# Editing a nanobody against ribonucleoside-diphosphate reductase

How does a binder cover a surface where nonpolar side chains lie among charged ones? Burying the former releases ordered water, but burying the latter is costly unless they find partners. This site on a Desulfuromonadia ribonucleoside-diphosphate reductase spreads both kinds across helices, strands and loops.

Target: MTERKRPAALRGTTVALETNCGKLYVTVNRDPDTGLPVEVFCRFGKAGGCGSAVMDGLTRMITRGLLSGMDPQVVVRDLAGISCHLGAATCLDALAEAVALALDEGKGEDRCP

Starting nanobody: QVQLVESGGGSVQAGGSLRLSCAASGSTFRIFKLGWFRQAPGKEREGVAALYRDVDVTYYADSVKGRFTVSLDNAKNTVYLQMNSLKPEDTALYYCAASVVIPLSPGHRERYTYWGQGTQVTVSA

Co-folded model of the target and the binder:
């Protein structure tokens, strides 16, 4: 598996999503040539704990996968709907939604009224 | 701007099937995700199934996987929930919900913006 070099500058969108563990801020940056997601970051509105460290590690692995040719729709498929005892609005589900929104926003520029 | 109306609920014996419908009207071109939720008396509302309209992804709660199927008819702006092999534990008020793309709105985002009034499903032993 060959990882592509990250472009020096990327455009992206940051969304804030409510989760059962608090508000999660997710940034999805897109490749300027393809428009597809290639980089994902997230952080909680409140500082740190083990949940933040886990999410940081996960988004680093997702980013490496995307740079190595993983289809961004796989991220949505694999993470959407993951639930825990606190309900379905998990941080993992929120990551899926942010990636899905970024994919849709590439198309959404044509949704003028 | 988006109205959701559920239908198709009713009473059925265990092992039976029902098909719920949720008709969307208004500014439906902005819908990017549709979901089904349910709430039994005395319990918290839970997600059942969802689909992303333009991204070809569906997902299901573990408790309904293999029994329920969500689908969308874009021409009718209607999402369906086919419920097979129903169990008494599936008894609940079922809600349709929609998440929309808001291109001029920065920052904070509710997970689902619009909700229907619900349709009752009752499964007797």

All structures and binding effects here are computed, not measured. Numbering runs sequentially along each chain, without an antibody scheme. Residues belong to the binder unless assigned to the target. Each mutant is compared with the working design, the best so far.

## p.Lys33Tyr and p.Arg111Asn

Can I order this pair without expecting to lose binding?

Prediction: No, binding likely drops sharply. Originally, Lys33 in CDR1 forms a salt bridge with target Glu97, and Arg111 in CDR3 bridges target Asp93 and Glu97. The mutant has no reliable pose, plausibly because neutral replacements leave those acids unpaired.

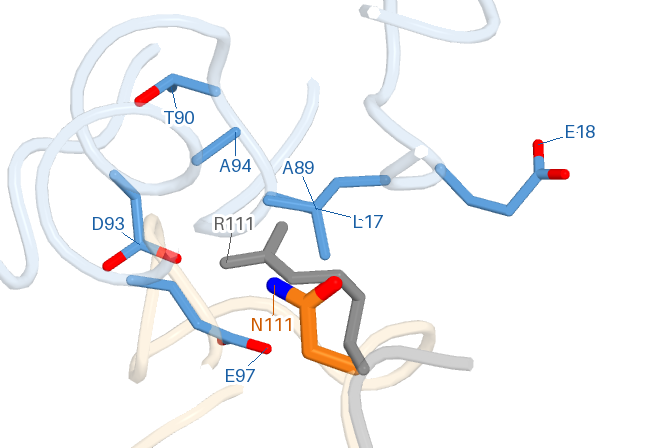
p.Arg111Asn overlaid on the earlier pose near target Asp93 and Glu97, with old side chain gray, new orange and target residues blue. These views use one predicted model apiece and draw its polar contacts as dashes; only those that persist from model to model count as bonds in the text.

## p.Phe32Asn and p.Tyr52Arg

Is this mutant a stronger or weaker predicted binder?

Prediction: Weaker. Phe32 in CDR1 and Tyr52 in CDR2 both rest against target Glu97 and Ala100, reaching target Leu101 and Val76 respectively. No dependable pose emerges with the replacements, which may be too polar for this helical face.

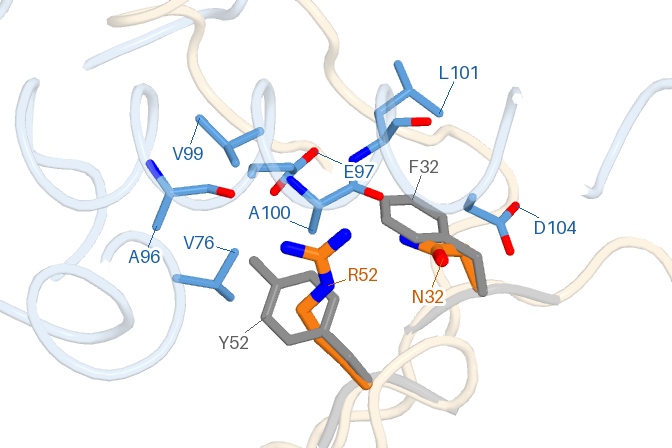
p.Phe32Asn and p.Tyr52Arg overlaid on the earlier pose near target Val76, Ala100 and Leu101.

## p.Asp54Tyr and p.Val55Ile

Does the modelled nanobody bind better with these CDR2 edits?

Prediction: Yes, better, and this becomes the working design. Asp54 pairs with target Arg111 but lies near the like charge of target Asp104. Tyr54 instead leans on that arginine and makes a backbone hydrogen bond with target Lys107. Ile55 adds target Val76 and Ala100 to valine's contacts with target Gln73 and Leu103. Less repulsion and fuller packing may both contribute.

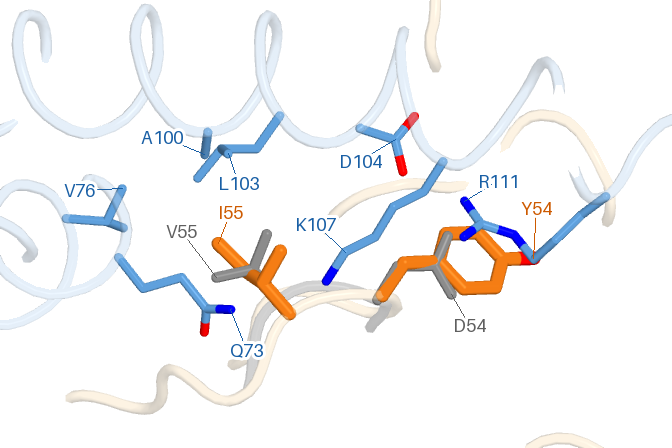
p.Asp54Tyr and p.Val55Ile beside target Val76, Leu103, Asp104 and Arg111.

## p.Gly107Lys

What is the expected affinity change for this CDR3 edit?

Prediction: None to speak of, so glycine stays. Gly107 has no lasting contact, and lysine only grazes target Ala16, apparently leaving its charge unused.

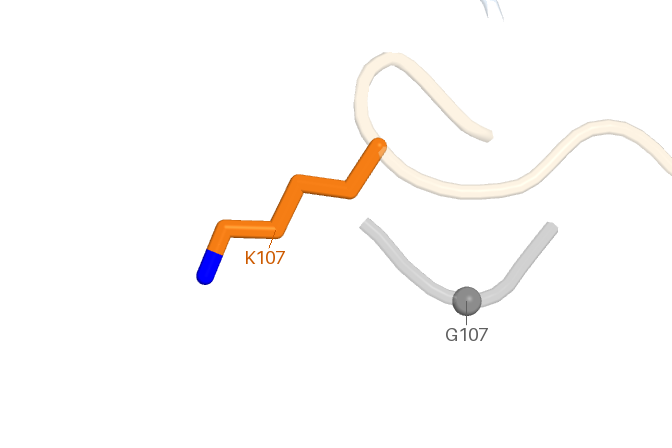
p.Gly107Lys, with the old binder overlaid on the new pose and no target residue close enough to draw.

## p.Lys33Pro and p.Leu104Asn

Is this mutant expected to bind less well than the working design?

Prediction: Yes, far less well. Proline cannot reproduce Lys33's salt bridge with target Glu97 and constrains the backbone. Leu104 in CDR3 has no consistent target contact to lose. That points toward position 33, though the mutant's pose is unresolved and neither edit is isolated.

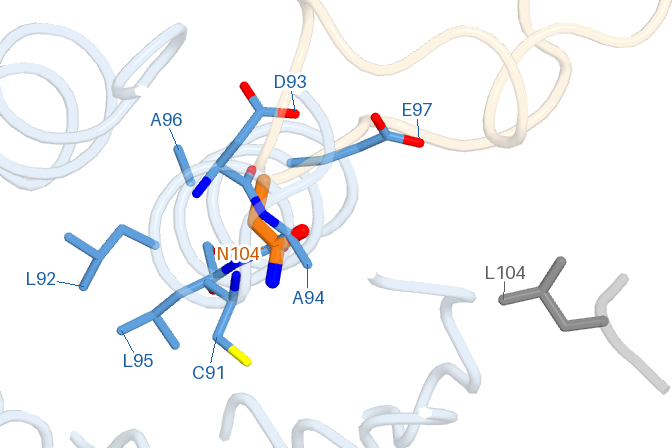
p.Leu104Asn overlaid on the earlier pose near target Asp93, Ala94 and Glu97.

## p.Val57Asp

Is this a better, worse or equivalent predicted binder?

Prediction: A much worse binder. Val57 in CDR2 nestles against target Val76 and Arg77, whereas aspartate yields no credible pose. Despite the nearby arginine, this spot seems to need nonpolar contact, and burying a carboxylate is costly.

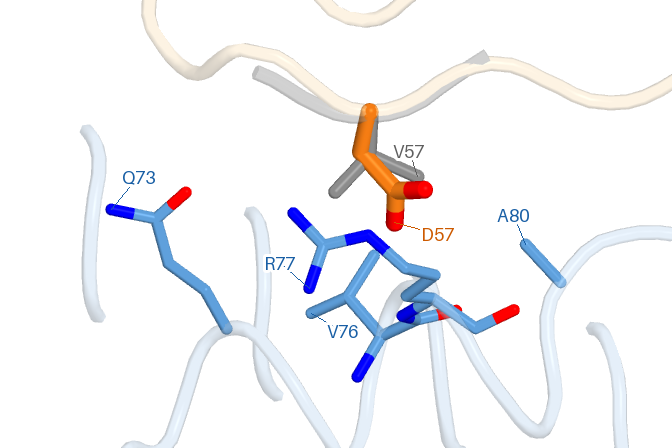
p.Val57Asp overlaid on the earlier pose near target Val76 and Arg77.

## p.Tyr59Phe

Can I order this CDR2 edit without expecting weaker binding?

Prediction: Yes, binding should improve, and the edit is carried forward. Both rings lie against target Ala80 and Gly81, where a hydroxyl may be unhelpful. The pose also shifts: Lys33 takes over the salt bridge to target Asp93 from the binder's Arg111. The gain therefore need not be purely local.

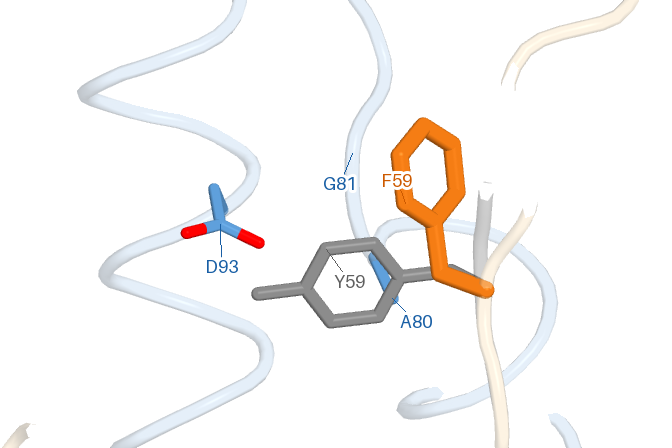
p.Tyr59Phe beside target Ala80, Gly81 and Asp93.

## p.Tyr54Asn and p.Asp56Val

Should this mutant bind more strongly or more weakly?

Prediction: More weakly. Tyr54, now resting on target Asp104 and Arg111, gives way to an asparagine that hydrogen-bonds to that aspartate. Asp56 has backbone hydrogen bonds with target Gln73 and Arg77, but valine keeps only the first. The pose moves and Lys33 loses target Asp93, so several losses may contribute.

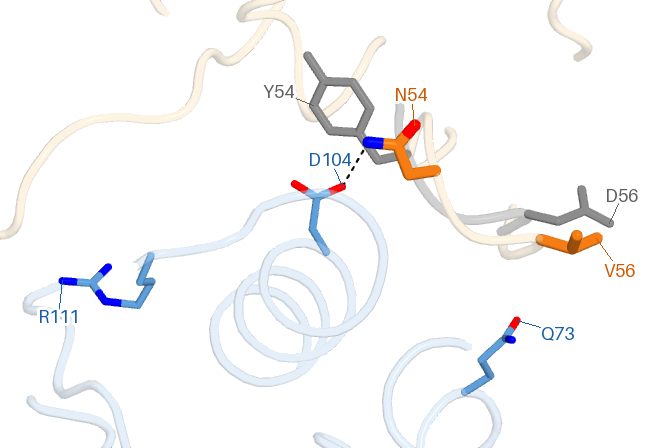
p.Tyr54Asn and p.Asp56Val beside target Gln73, Asp104 and Arg111.

## p.Phe32Val and p.Val57Ile

Does the modelled nanobody bind better with this pair?

Prediction: No, worse. Val32 loses the ring's contacts with target Glu97 and Leu101, while Ile57 keeps valine's contacts with target Gln73, Val76 and Arg77. The missing ring is the likelier cause, although Asp56 also loses its bond to target Gln73.

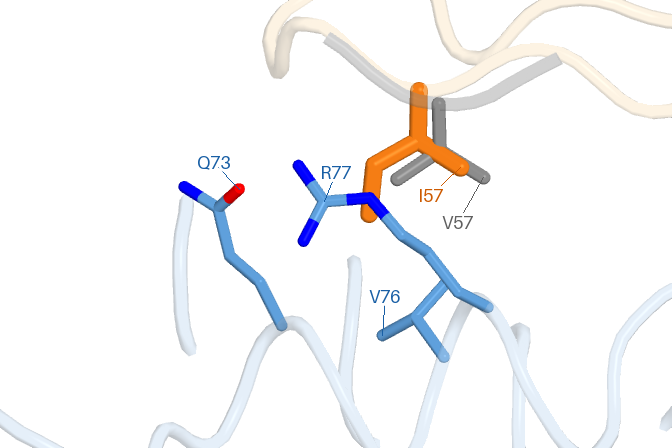
p.Val57Ile beside target Gln73, Val76 and Arg77.

## p.Lys33Tyr and p.Asp56Gln

What affinity change is expected here?

Prediction: A large decrease, with no trustworthy pose. Tyrosine cannot replace Lys33's salt bridges to target Asp93 and Glu97. Asp56 bonds through backbone atoms, which glutamine could in principle preserve, so the lost positive charge is the main suspect.

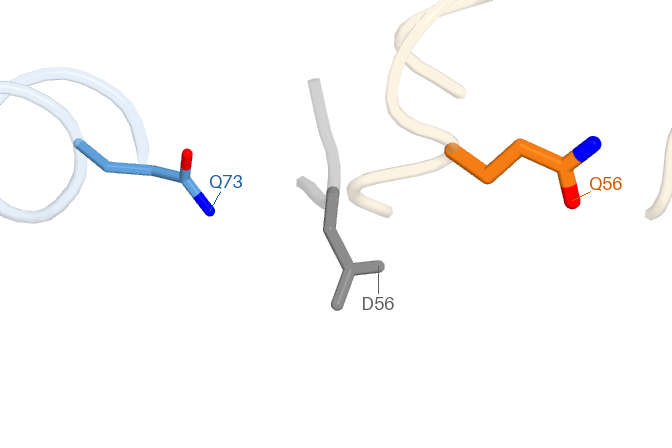
p.Asp56Gln overlaid on the earlier pose near target Gln73.

## p.Arg109Lys

Is this CDR3 mutant predicted to bind less well?

Prediction: Yes, less well. Arg109 bridges target Glu105 and pairs backbones with target Thr14 and Ala16 on a strand. In a shifted pose, lysine bridges target Glu97 instead and loses the bond to target Thr14, while Lys33 loses target Asp93. Charge alone seems insufficient, and arginine's reach and shape may matter.

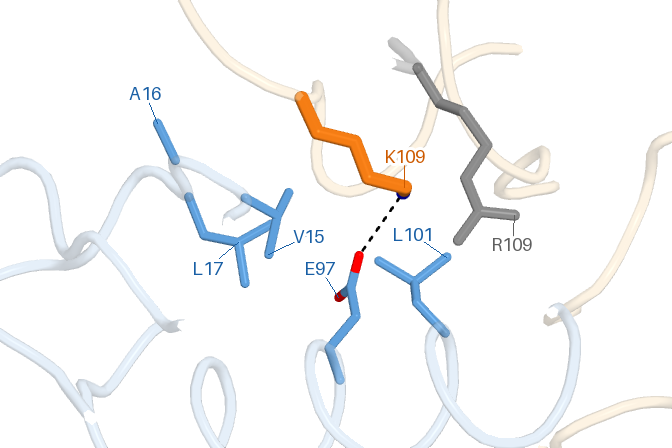
p.Arg109Lys near target Ala16, Glu97 and Leu101, with the old binder overlaid on the new pose.

## p.Tyr52Phe and p.Tyr112Lys

Does this pair make a better, worse or equivalent modelled binder?

Prediction: A better binder, and both edits join the working design. Phe52 keeps tyrosine's contacts with target Val76, Glu97 and Ala100 and adds target Ala80. Framework Phe37 gains target Ala88. Position 112 in CDR3 makes no persistent contact either way, so nonpolar packing is a plausible explanation, though lysine could act indirectly.

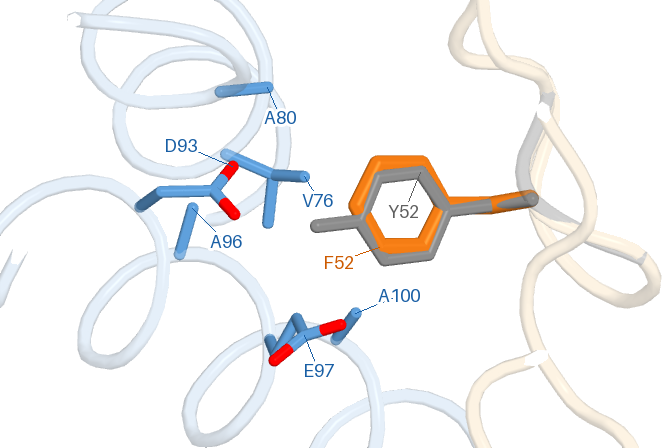
p.Tyr52Phe beside target Val76, Ala80, Glu97 and Ala100.

## p.Ile55Glu and p.Glu110Asp

Can I order these edits and expect binding to hold?

Prediction: No, binding likely falls steeply. Ile55 fits against target Val76, Ala100 and Leu103, whereas glutamate merely brushes target Gln73. Val57 also loses its packing. Position 110 in CDR3 is marginal with either acid, so charge at the nonpolar patch probably matters more.

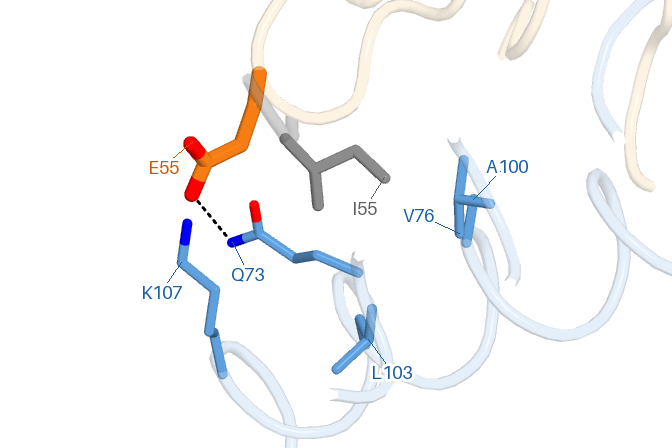
p.Ile55Glu beside target Gln73, Val76, Ala100 and Leu103.

## p.Tyr54Asp and p.Ser99Thr

Is this a stronger or weaker predicted binder?

Prediction: Much weaker. Asp54 keeps tyrosine's backbone bond with target Lys107 but again puts negative charge beside target Asp104. In CDR3, Ser99 hydrogen-bonds to target Glu97, which threonine hardly reaches. Either the repulsion or the lost bond could be responsible.

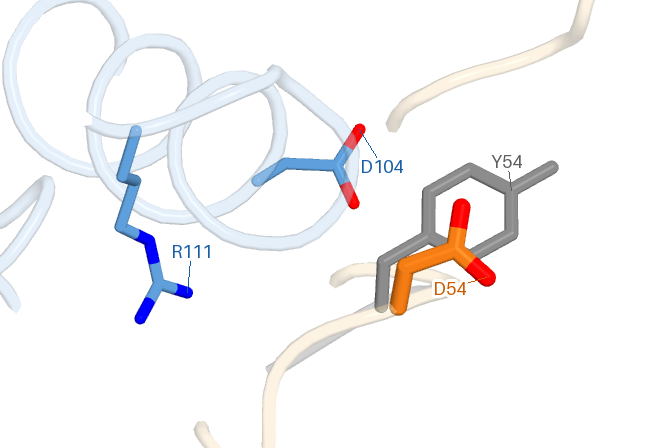
p.Tyr54Asp beside target Asp104 and Arg111.

## p.Phe32Tyr and p.Phe59Tyr

Is binding expected to improve with these added hydroxyls?

Prediction: No, it worsens. Tyr32 retains its ring contacts and adds a hydrogen bond to target Glu97, and Tyr59 still covers target Ala80 and Gly81. The contacts do not explain the decline, but it agrees with the earlier preference for Phe59.

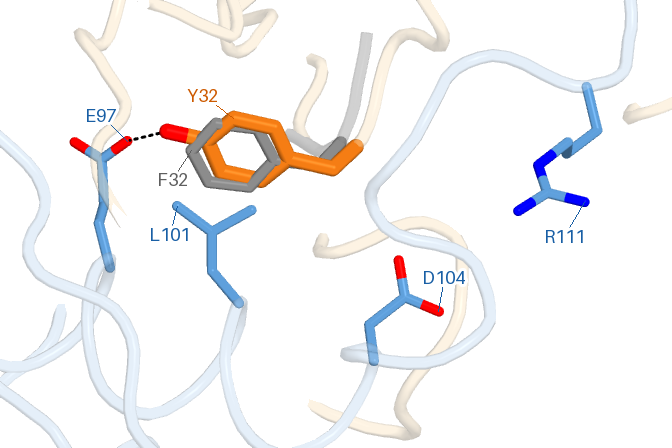
p.Phe32Tyr beside target Glu97 and Leu101.

## p.Phe52Ala and p.Tyr54Met

What is the expected affinity change for this pair?

Prediction: A large decrease. Alanine gives up Phe52's broad packing and only skims target Ala100. Met54 preserves tyrosine's contacts with target Asp104 and Lys107, suggesting that the gap at position 52 does most of the damage.

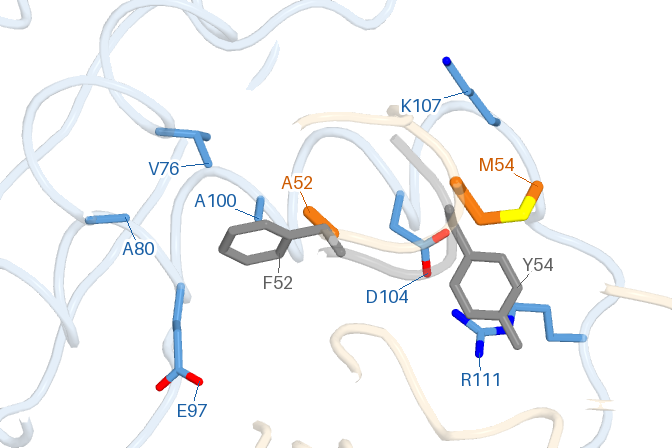
p.Phe52Ala and p.Tyr54Met beside target Val76, Ala80, Ala100 and Asp104.

## What this target wants

The best design carries p.Tyr52Phe, p.Asp54Tyr, p.Val55Ile, p.Tyr59Phe and p.Tyr112Lys. It is predicted to bind far better than the start, with a confidently modelled interface.

Final nanobody: QVQLVESGGGSVQAGGSLRLSCAASGSTFRIFKLGWFRQAPGKEREGVAALFRYIDVTFYADSVKGRFTVSLDNAKNTVYLQMNSLKPEDTALYYCAASVVIPLSPGHRERKTYWGQGTQVTVSA

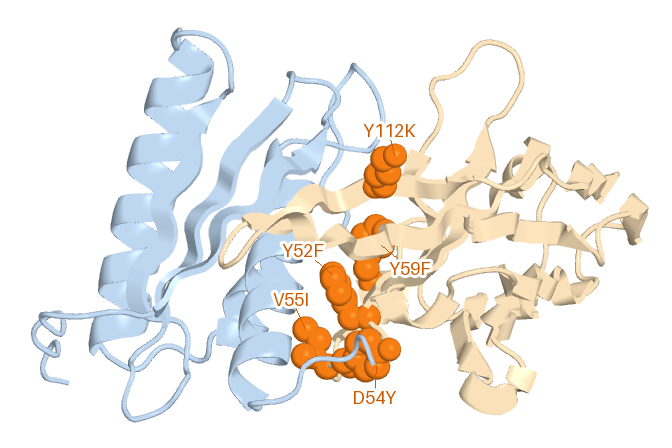
The final complex, with target pale blue, binder pale orange and side chains changed from the start as orange spheres.

The predictions favor nonpolar CDR2 side chains, Phe52, Ile55, Val57 and Phe59, over the patch formed by target Val76, Ala80, Gly81, Ala100 and Leu103. They also favor Phe32 against target Leu101 and neutral Tyr54 beside target Asp104.

The target's acids call for partners: Lys33 for target Asp93 and Glu97, Ser99 and Arg111 for target Glu97, and Arg109 for target Glu105. Both arginines also bond to the backbone of the target's strand.

The predictions argue against acids at 54, 55 or 57, small residues at 32 or 52, and removing the positive charge at 33 or 111. The preferences for Val57 over aspartate, Phe59 over tyrosine and Arg109 over lysine rest on single edits, while the others are inferred from pairs.